# A minibinder against the strand edge and helical face of an rRNA methyltransferase

A tryptophan near the start of the target chain stood out in a site rich in leucines and phenylalanines and bordered by arginines. The target was an rRNA adenine N(6)-methyltransferase from Bilateria, possibly a single domain of it, and the binder was a 65-residue minibinder.

Target sequence: MSVWLIYRTRFHLRSSSSCCCIDLFFRCAVLMFQREFAMRLVARPGDKLYCRLSINTQLLARVDHLMKVGKNNFRPPPKVESSVVRIEPKNPPPPVNFQEWDGLVRIAFVRKNKTLSAAFKSAAVEQLLEKNYRIHCSVHNVEVPADFSISKKIESVLQEADFSEKRARSMDIDDFMVLLHAFNSAGIHFS

Starting design: RKYDITIFVNIDGNIVEVDATLYIDDDDPNKVSFEIHVKSDADSDVVEKAKEKADDILKFLKFLA

Modelled complex:
Amino acid sequence: MSVWLIYRTRFHLRSSSSCCCIDLFFRCAVLMFQREFAMRLVARPGDKLYCRLSINTQLLARVDHLMKVGKNNFRPPPKVESSVVRIEPKNPPPPVNFQEWDGLVRIAFVRKNKTLSAAFKSAAVEQLLEKNYRIHCSVHNVEVPADFSISKKIESVLQEADFSEKRARSMDIDDFMVLLHAFNSAGIHFS
Amino acid sequence: RKYDITIFVNIDGNIVEVDATLYIDDDDPNKVSFEIHVKSDADSDVVEKAKEKADDILKFLKFLA
Repeated sequence: MSVWLIYRTRFHLRSSSSCCCIDLFFRCAVLMFQREFAMRLVARPGDKLYCRLSINTQLLARVDHLMKVGKNNFRPPPKVESSVVRIEPKNPPPPVNFQEWDGLVRIAFVRKNKTLSAAFKSAAVEQLLEKNYRIHCSVHNVEVPADFSISKKIESVLQEADFSEKRARSMDIDDFMVLLHAFNSAGIHFS
Repeated sequence: RKYDITIFVNIDGNIVEVDATLYIDDDDPNKVSFEIHVKSDADSDVVEKAKEKADDILKFLKFLA
């Protein structure tokens, strides 16, 4: 078992304006997790275990799977196999509004195997995005047509950005950054 | 679901094992919490410093989950 070294780094997550921040007091951590949790942290697009935890962790930190650890290497042995993972928060953090990012990613990963077009066809999602869109329009003095359809607006953004038939399971950080920018540029906000 | 996490913290040459459980509600992904369970023979000051560092890491994981 390797000796763990934890460095302090103050890490703040911010929107475009000052908002709630999480103070992170470590530069680097080497941790042992249950094997499944470790595999989720390091999972890449296309991996079976790729999920919201995977992409959010890798957005904000560098992660490396260092080694597998058999349960018999401990006293008392844990009930499941373990893995050692290195986590290094990015400094500076990426220039992204995390509340917006996570709002998008939550929608996409509810059913990661569906097309994004299908993932956005939820009454709850459409209600949220229309509410936020109308606020955006009010702030920017943009008139919303009487025949406005949030569903058509969402689909137009997805098609114009070439994401309509893509699936979260196969999309990386850069894909979601492009998609978030496309939505925000069209006045659609997730937070 | 729950996930077991083991953190080994080096405090001034003393290695403290910090065991934690991360709870993620399958029905409500916004409900995430964790518990810390320390089993160590180290001095109380060392244990508390180790808990503080582990707590920072666990808050990061909770934020991501």

Every structure and binding effect described here was computed rather than measured.

At the start, the binder's first strand made backbone hydrogen bonds to target Met32 and Gln34, and its Phe8 lay against that tryptophan, Trp4. The binder's helix covered a largely nonpolar surface around target Leu60. Each trial made substitutions in the current lead, initially the starting design, and these were carried forward only if predicted binding improved.

## The binder helix and its nonpolar face

Trial 1 made Lys53Gln at a helix residue that touched target Ile6. The variant and the current lead were predicted to bind about equally. The glutamine lay against target Arg8 instead, apparently an even exchange.

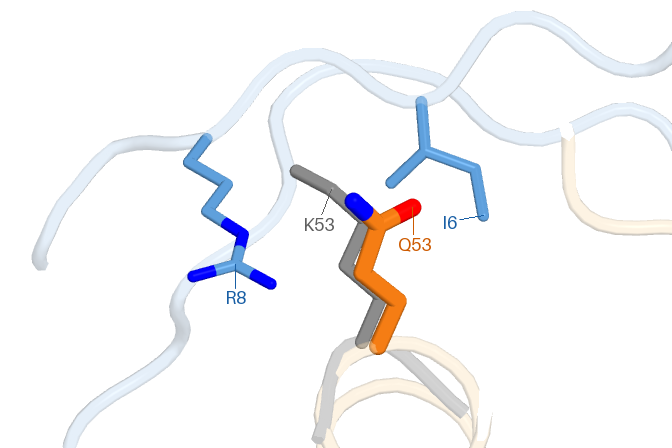
Binder Lys53Gln near target Ile6 and Arg8, with the old side chain gray, the new one orange and target residues blue. Throughout, dashed lines are the polar contacts of just the one model drawn; only those that persist from model to model count as bonds in the text.

Trial 2 made Leu61Arg + Phe63Tyr. The leucine had touched target Phe33, and the phenylalanine target Leu13, Ile22, Leu60 and Phe98. With both introduced, the modelled complex was weaker. The binder could not be placed reliably. Added charge and polarity probably suited this oily face poorly, though neither substitution was isolated.

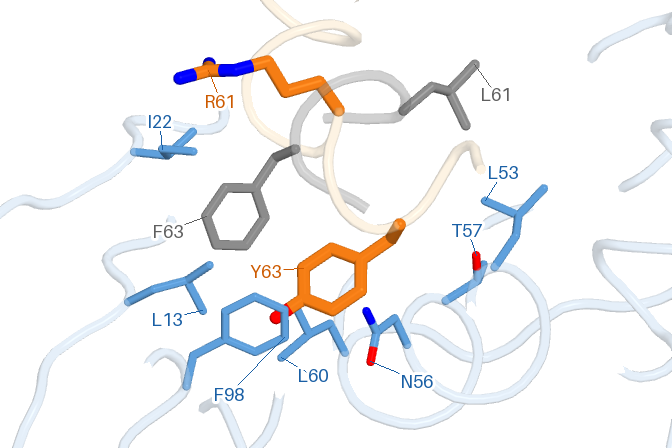
Binder Leu61Arg + Phe63Tyr, overlaid on the earlier pose, near target Leu60 and Phe98.

Trial 3 made Asp4Ser + Leu64Phe. The aspartate had hydrogen-bonded to target Gln34, while the leucine rested on target Asn56, Thr57 and Leu60. Per the model, the pair probably impaired recognition. No dependable pose emerged, so crowding by the larger ring remained a guess.

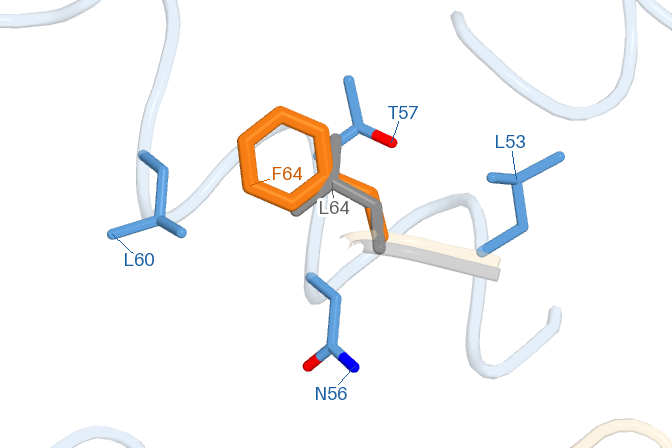
Binder Leu64Phe near target Asn56, Thr57 and Leu60.

Trial 4 replaced the same two residues through Asp4Glu + Leu64Tyr. Against the current lead, this variant was expected to bind more weakly. Its placement was also uncertain. Either an aromatic ring at binder position 64 or the loss of the aspartate could have explained both results.

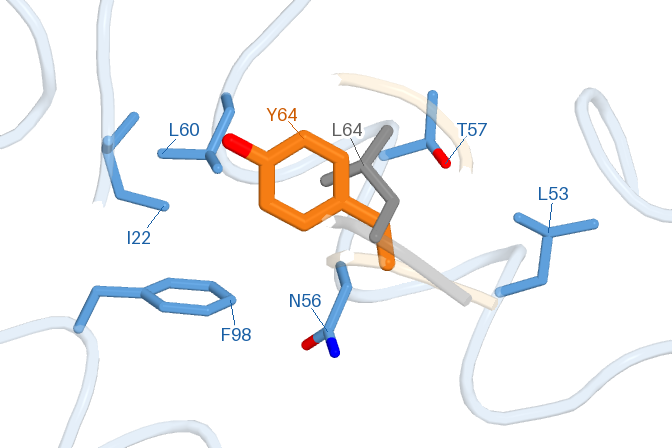
Binder Leu64Tyr near target Asn56, Thr57, Leu60 and Phe98.

Trial 5, Leu61Glu + Leu64Asp, changed the leucines facing target Phe33 and the target helix around Thr57. These substitutions gave a weaker computed complex. No reliable geometry was available, but burying two carboxylates would plausibly have been costly.

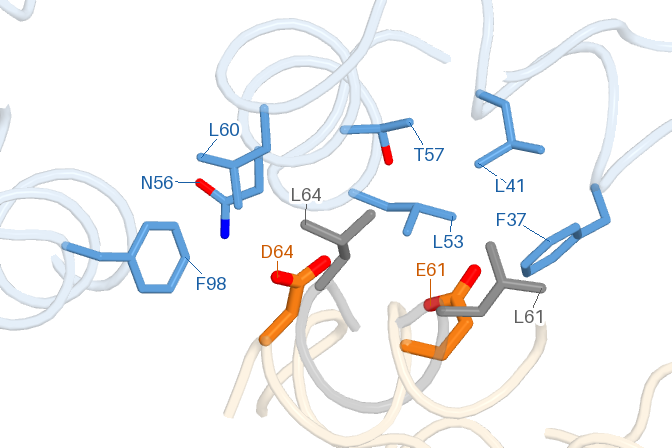
Binder Leu61Glu + Leu64Asp, overlaid on the earlier pose, near target Phe37, Thr57 and Leu60.

Trial 6 made Phe63Leu, replacing the ring that touched target Leu13, Ile22, Leu60 and Phe98. The model indicated that this probably enhanced recognition, and the variant became the current lead. The binder shifted, the leucine kept only target Phe98, and binder Asp56 left target Phe25. The smaller side chain may have let the helix settle better, although the contacts alone did not explain the gain.

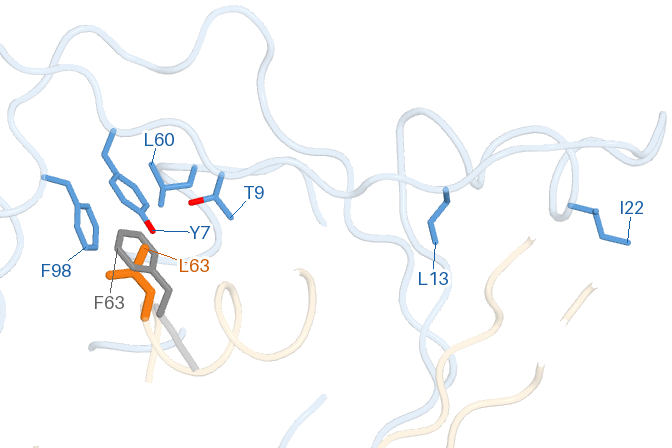
Binder Phe63Leu near target Leu13, Ile22, Leu60 and Phe98.

Trial 7 made Leu63Glu at that contact with target Phe98. Relative to the current lead, predicted binding was weaker. The glutamate only grazed target Arg52 and Phe98, and the binder moved, gaining contacts with target Trp4 and Phe25. These apparently did not make up for the lost nonpolar packing.

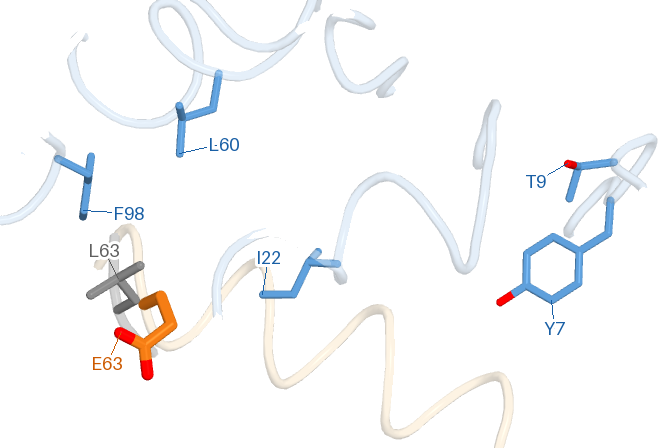
Binder Leu63Glu near target Leu60 and Phe98.

Trial 8 made Phe60Asn, where the ring had lain on target Leu60 and Ala61. With asparagine introduced, the modelled complex was far weaker. No trustworthy pose remained, suggesting that a small polar amide could not replace the ring as a hydrophobic anchor.

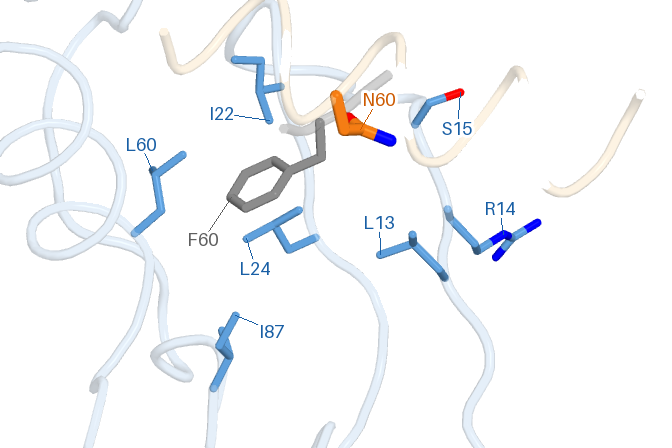
Binder Phe60Asn near target Leu24, Leu60 and Ile87.

Trial 9 made Tyr3Ser + Leu63Val. The tyrosine had touched target Gln34 and Phe37, and the leucine target Phe98. Per the model, recognition probably suffered. Serine still reached target Phe37 and valine target Phe98, but the binder shifted and lost hydrogen bonds to target Gln34 and Arg106. Either shorter side chain might have unsettled the fit.

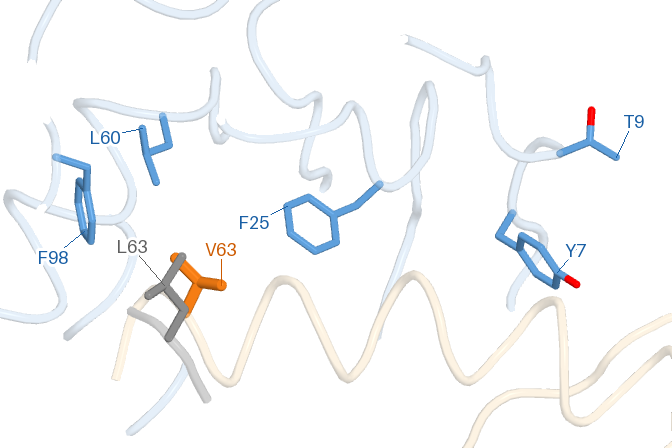
Binder Leu63Val near target Leu60 and Phe98.

Trial 10 made His37Lys + Leu64Val. The histidine, on the third strand, had no lasting target contact, while the leucine touched target Asn56, Thr57 and Leu60. The variant was predicted to bind tighter than the current lead, and both substitutions were kept. In a shifted pose, valine touched target Asn56 and Thr57 and made a backbone hydrogen bond to the former, while binder Phe60 gained target Thr57. A compact side chain may have allowed a closer approach, but the lysine's share was unknown.

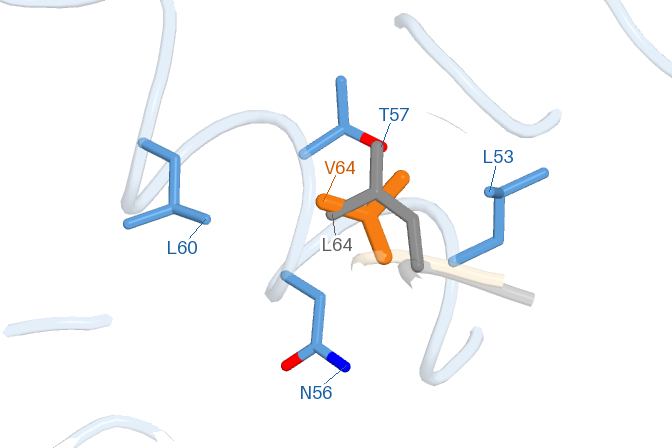
Binder Leu64Val near target Asn56, Thr57 and Leu60.

## The binder sheet and an adjoining loop

Trial 11 made Phe34Tyr at a third-strand position with no persistent target contact. Once it was introduced, the computed complex was far tighter, and the variant became the current lead. The tyrosine did not engage the target either, though binder Phe8 gained target Leu31. An effect through the binder's own fold was possible, but the contacts did not account for so large a gain.

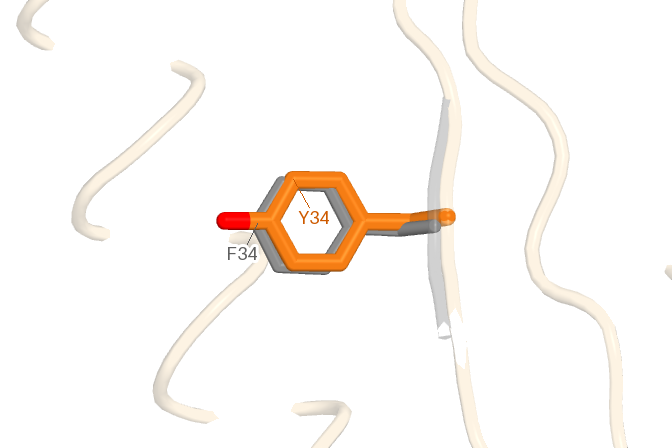
Binder Phe34Tyr, with no target residue close enough to draw.

Trial 12 made Lys2Pro + Asn10Glu. The lysine had brushed target Gln34, and the asparagine by then had no regular partner on the target. According to the model, recognition was probably unchanged. Proline made no lasting contact and glutamate only skimmed target Ser15, consistent with both positions being peripheral.

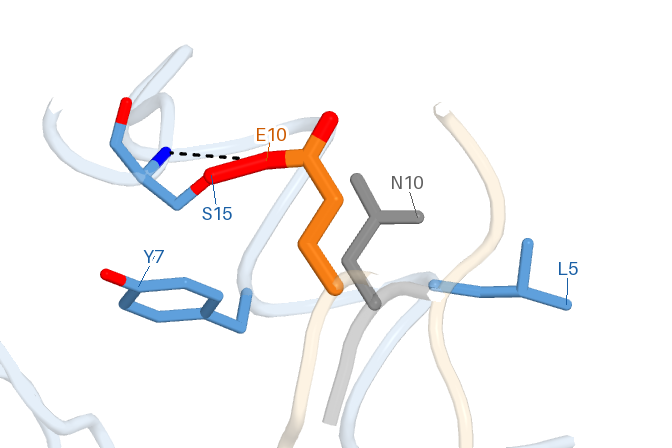
Binder Asn10Glu near target Leu5, Tyr7 and Ser15.

Trial 13 made Phe8Tyr. The phenylalanine had touched target Val3, Val30, Leu31 and Met32, with a backbone hydrogen bond to Val30. Compared with the current lead, the variant was expected to bind far more weakly. Tyrosine retained only target Val3, and binder Ile5 lost target Leu31. The hydroxyl probably fitted poorly in this nonpolar patch, disturbing the strand pairing.

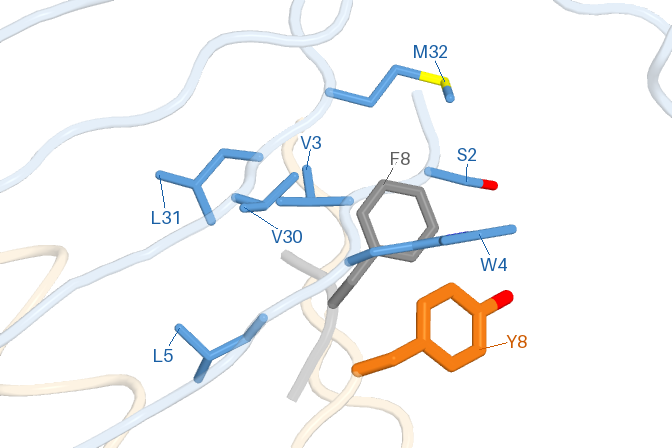
Binder Phe8Tyr near target Val3, Trp4, Val30, Leu31 and Met32.

Trial 14 made Asp4Pro + Asn30Asp. The aspartate by then only grazed target Met32, Phe33 and Gln34, while the loop asparagine hydrogen-bonded to target Arg106. With the pair in place, the predicted complex was tighter, and both were carried forward. Proline rested against target Gln34 and the new aspartate formed a salt bridge with target Arg106, although binder Tyr3 lost a hydrogen bond to target Arg40. Charge pairing, a stiffer backbone or both could have helped.

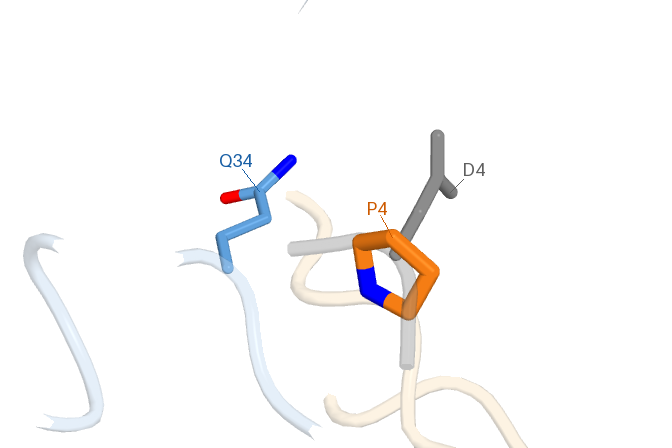
Binder Asp4Pro beside target Gln34.

## The middle of the binder helix

Trial 15 made Lys53Arg + Asp56Ser at two helix positions that no longer held steady target contacts. Per the model, the pair probably left recognition intact. Arginine found no target partner, and serine's new contact with target Phe25 seemed to add little.

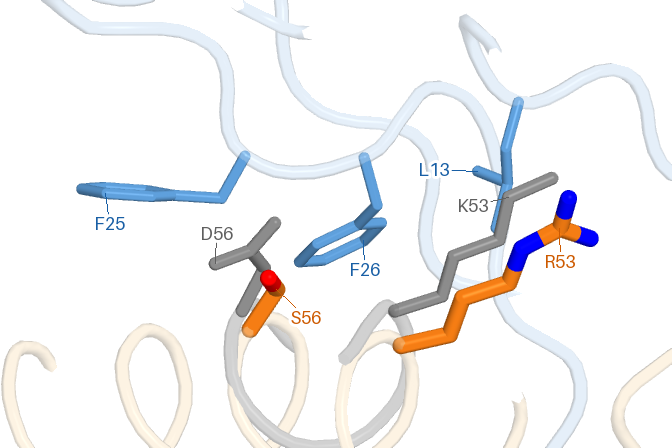
Binder Lys53Arg + Asp56Ser near target Leu13, Phe25 and Phe26.

Trial 16 made Ser33Thr + Asp56Ser, again where neither residue consistently met the target. The variant and the current lead were computed to bind about the same. Threonine stayed uninvolved and serine just reached target Phe26, so both probably lay outside the core interface.

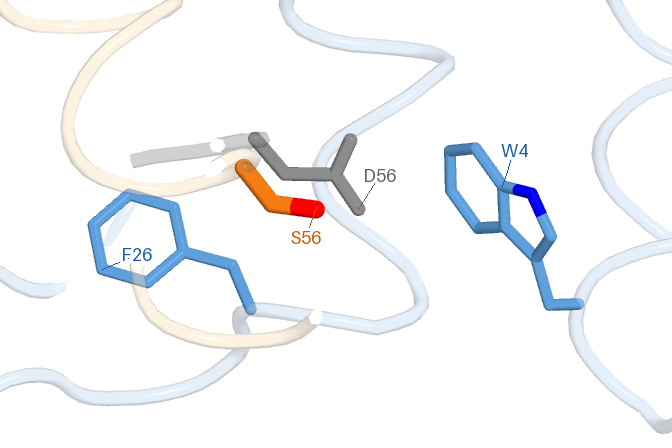
Binder Asp56Ser near target Trp4 and Phe26.

Trial 17 made Phe60Glu, where the ring sat among target Thr57, Leu60, Ala61 and Ile87. With glutamate introduced, the modelled complex was far weaker. The new side chain held no target contact and the binder moved. Its Tyr3 regained the hydrogen bond to target Arg40, but its Pro29 left target Arg106 and its Ile57 left target Leu31. As with asparagine, loss of the hydrophobic anchor was the likely cause.

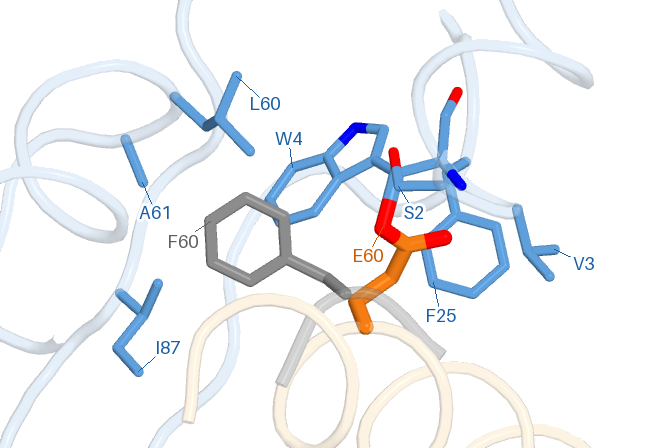
Binder Phe60Glu near target Leu60, Ala61 and Ile87.

## The whole interface

The best design carried Asp4Pro + Asn30Asp + Phe34Tyr + His37Lys + Phe63Leu + Leu64Val. It was predicted to bind far better than the start, with a confidently modelled interface.

Final design: RKYPITIFVNIDGNIVEVDATLYIDDDDPDKVSYEIKVKSDADSDVVEKAKEKADDILKFLKLVA

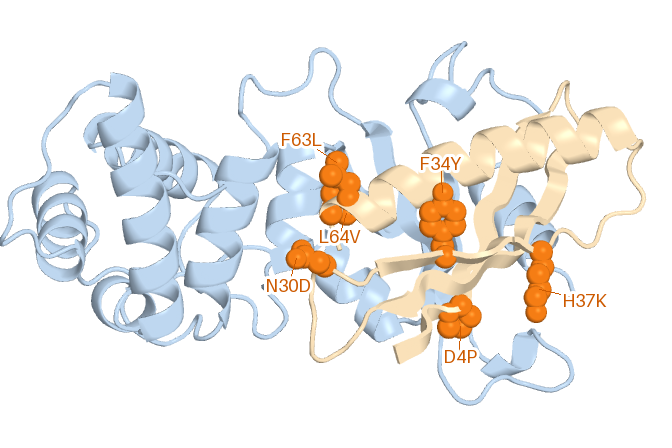
The final complex, with the target pale blue, the binder pale orange and side chains that differ from the start as orange spheres.

The predictions favored a binder strand paired with the backbone of target Val30 and Met32, together with two phenylalanine anchors. Binder Phe8 covered target Trp4 and Val30 through Met32, while binder Phe60 sat among target Thr57, Leu60, Ala61 and Ile87. Binder Ile5, Ile7, Ile57 and Leu61 added nonpolar packing around target Leu31 and Phe33, though none was tested alone.

Near the end of the binder helix, the predictions favored aliphatic side chains, with leucine at 63 against target Phe98 and valine at 64 against target Asn56 and Thr57. The valine was supported only together with binder Lys37, just as binder Asp30, opposite target Arg106, was supported only together with binder Pro4. Binder Tyr34 was strongly favored despite making no steady target contact.

The clearest things to avoid, by these predictions, were tyrosine at binder position 8, polar or acidic residues at 60, and glutamate at 63. Paired substitutions also argued, less firmly, against charge at 61 and against aromatic or acidic side chains at 64.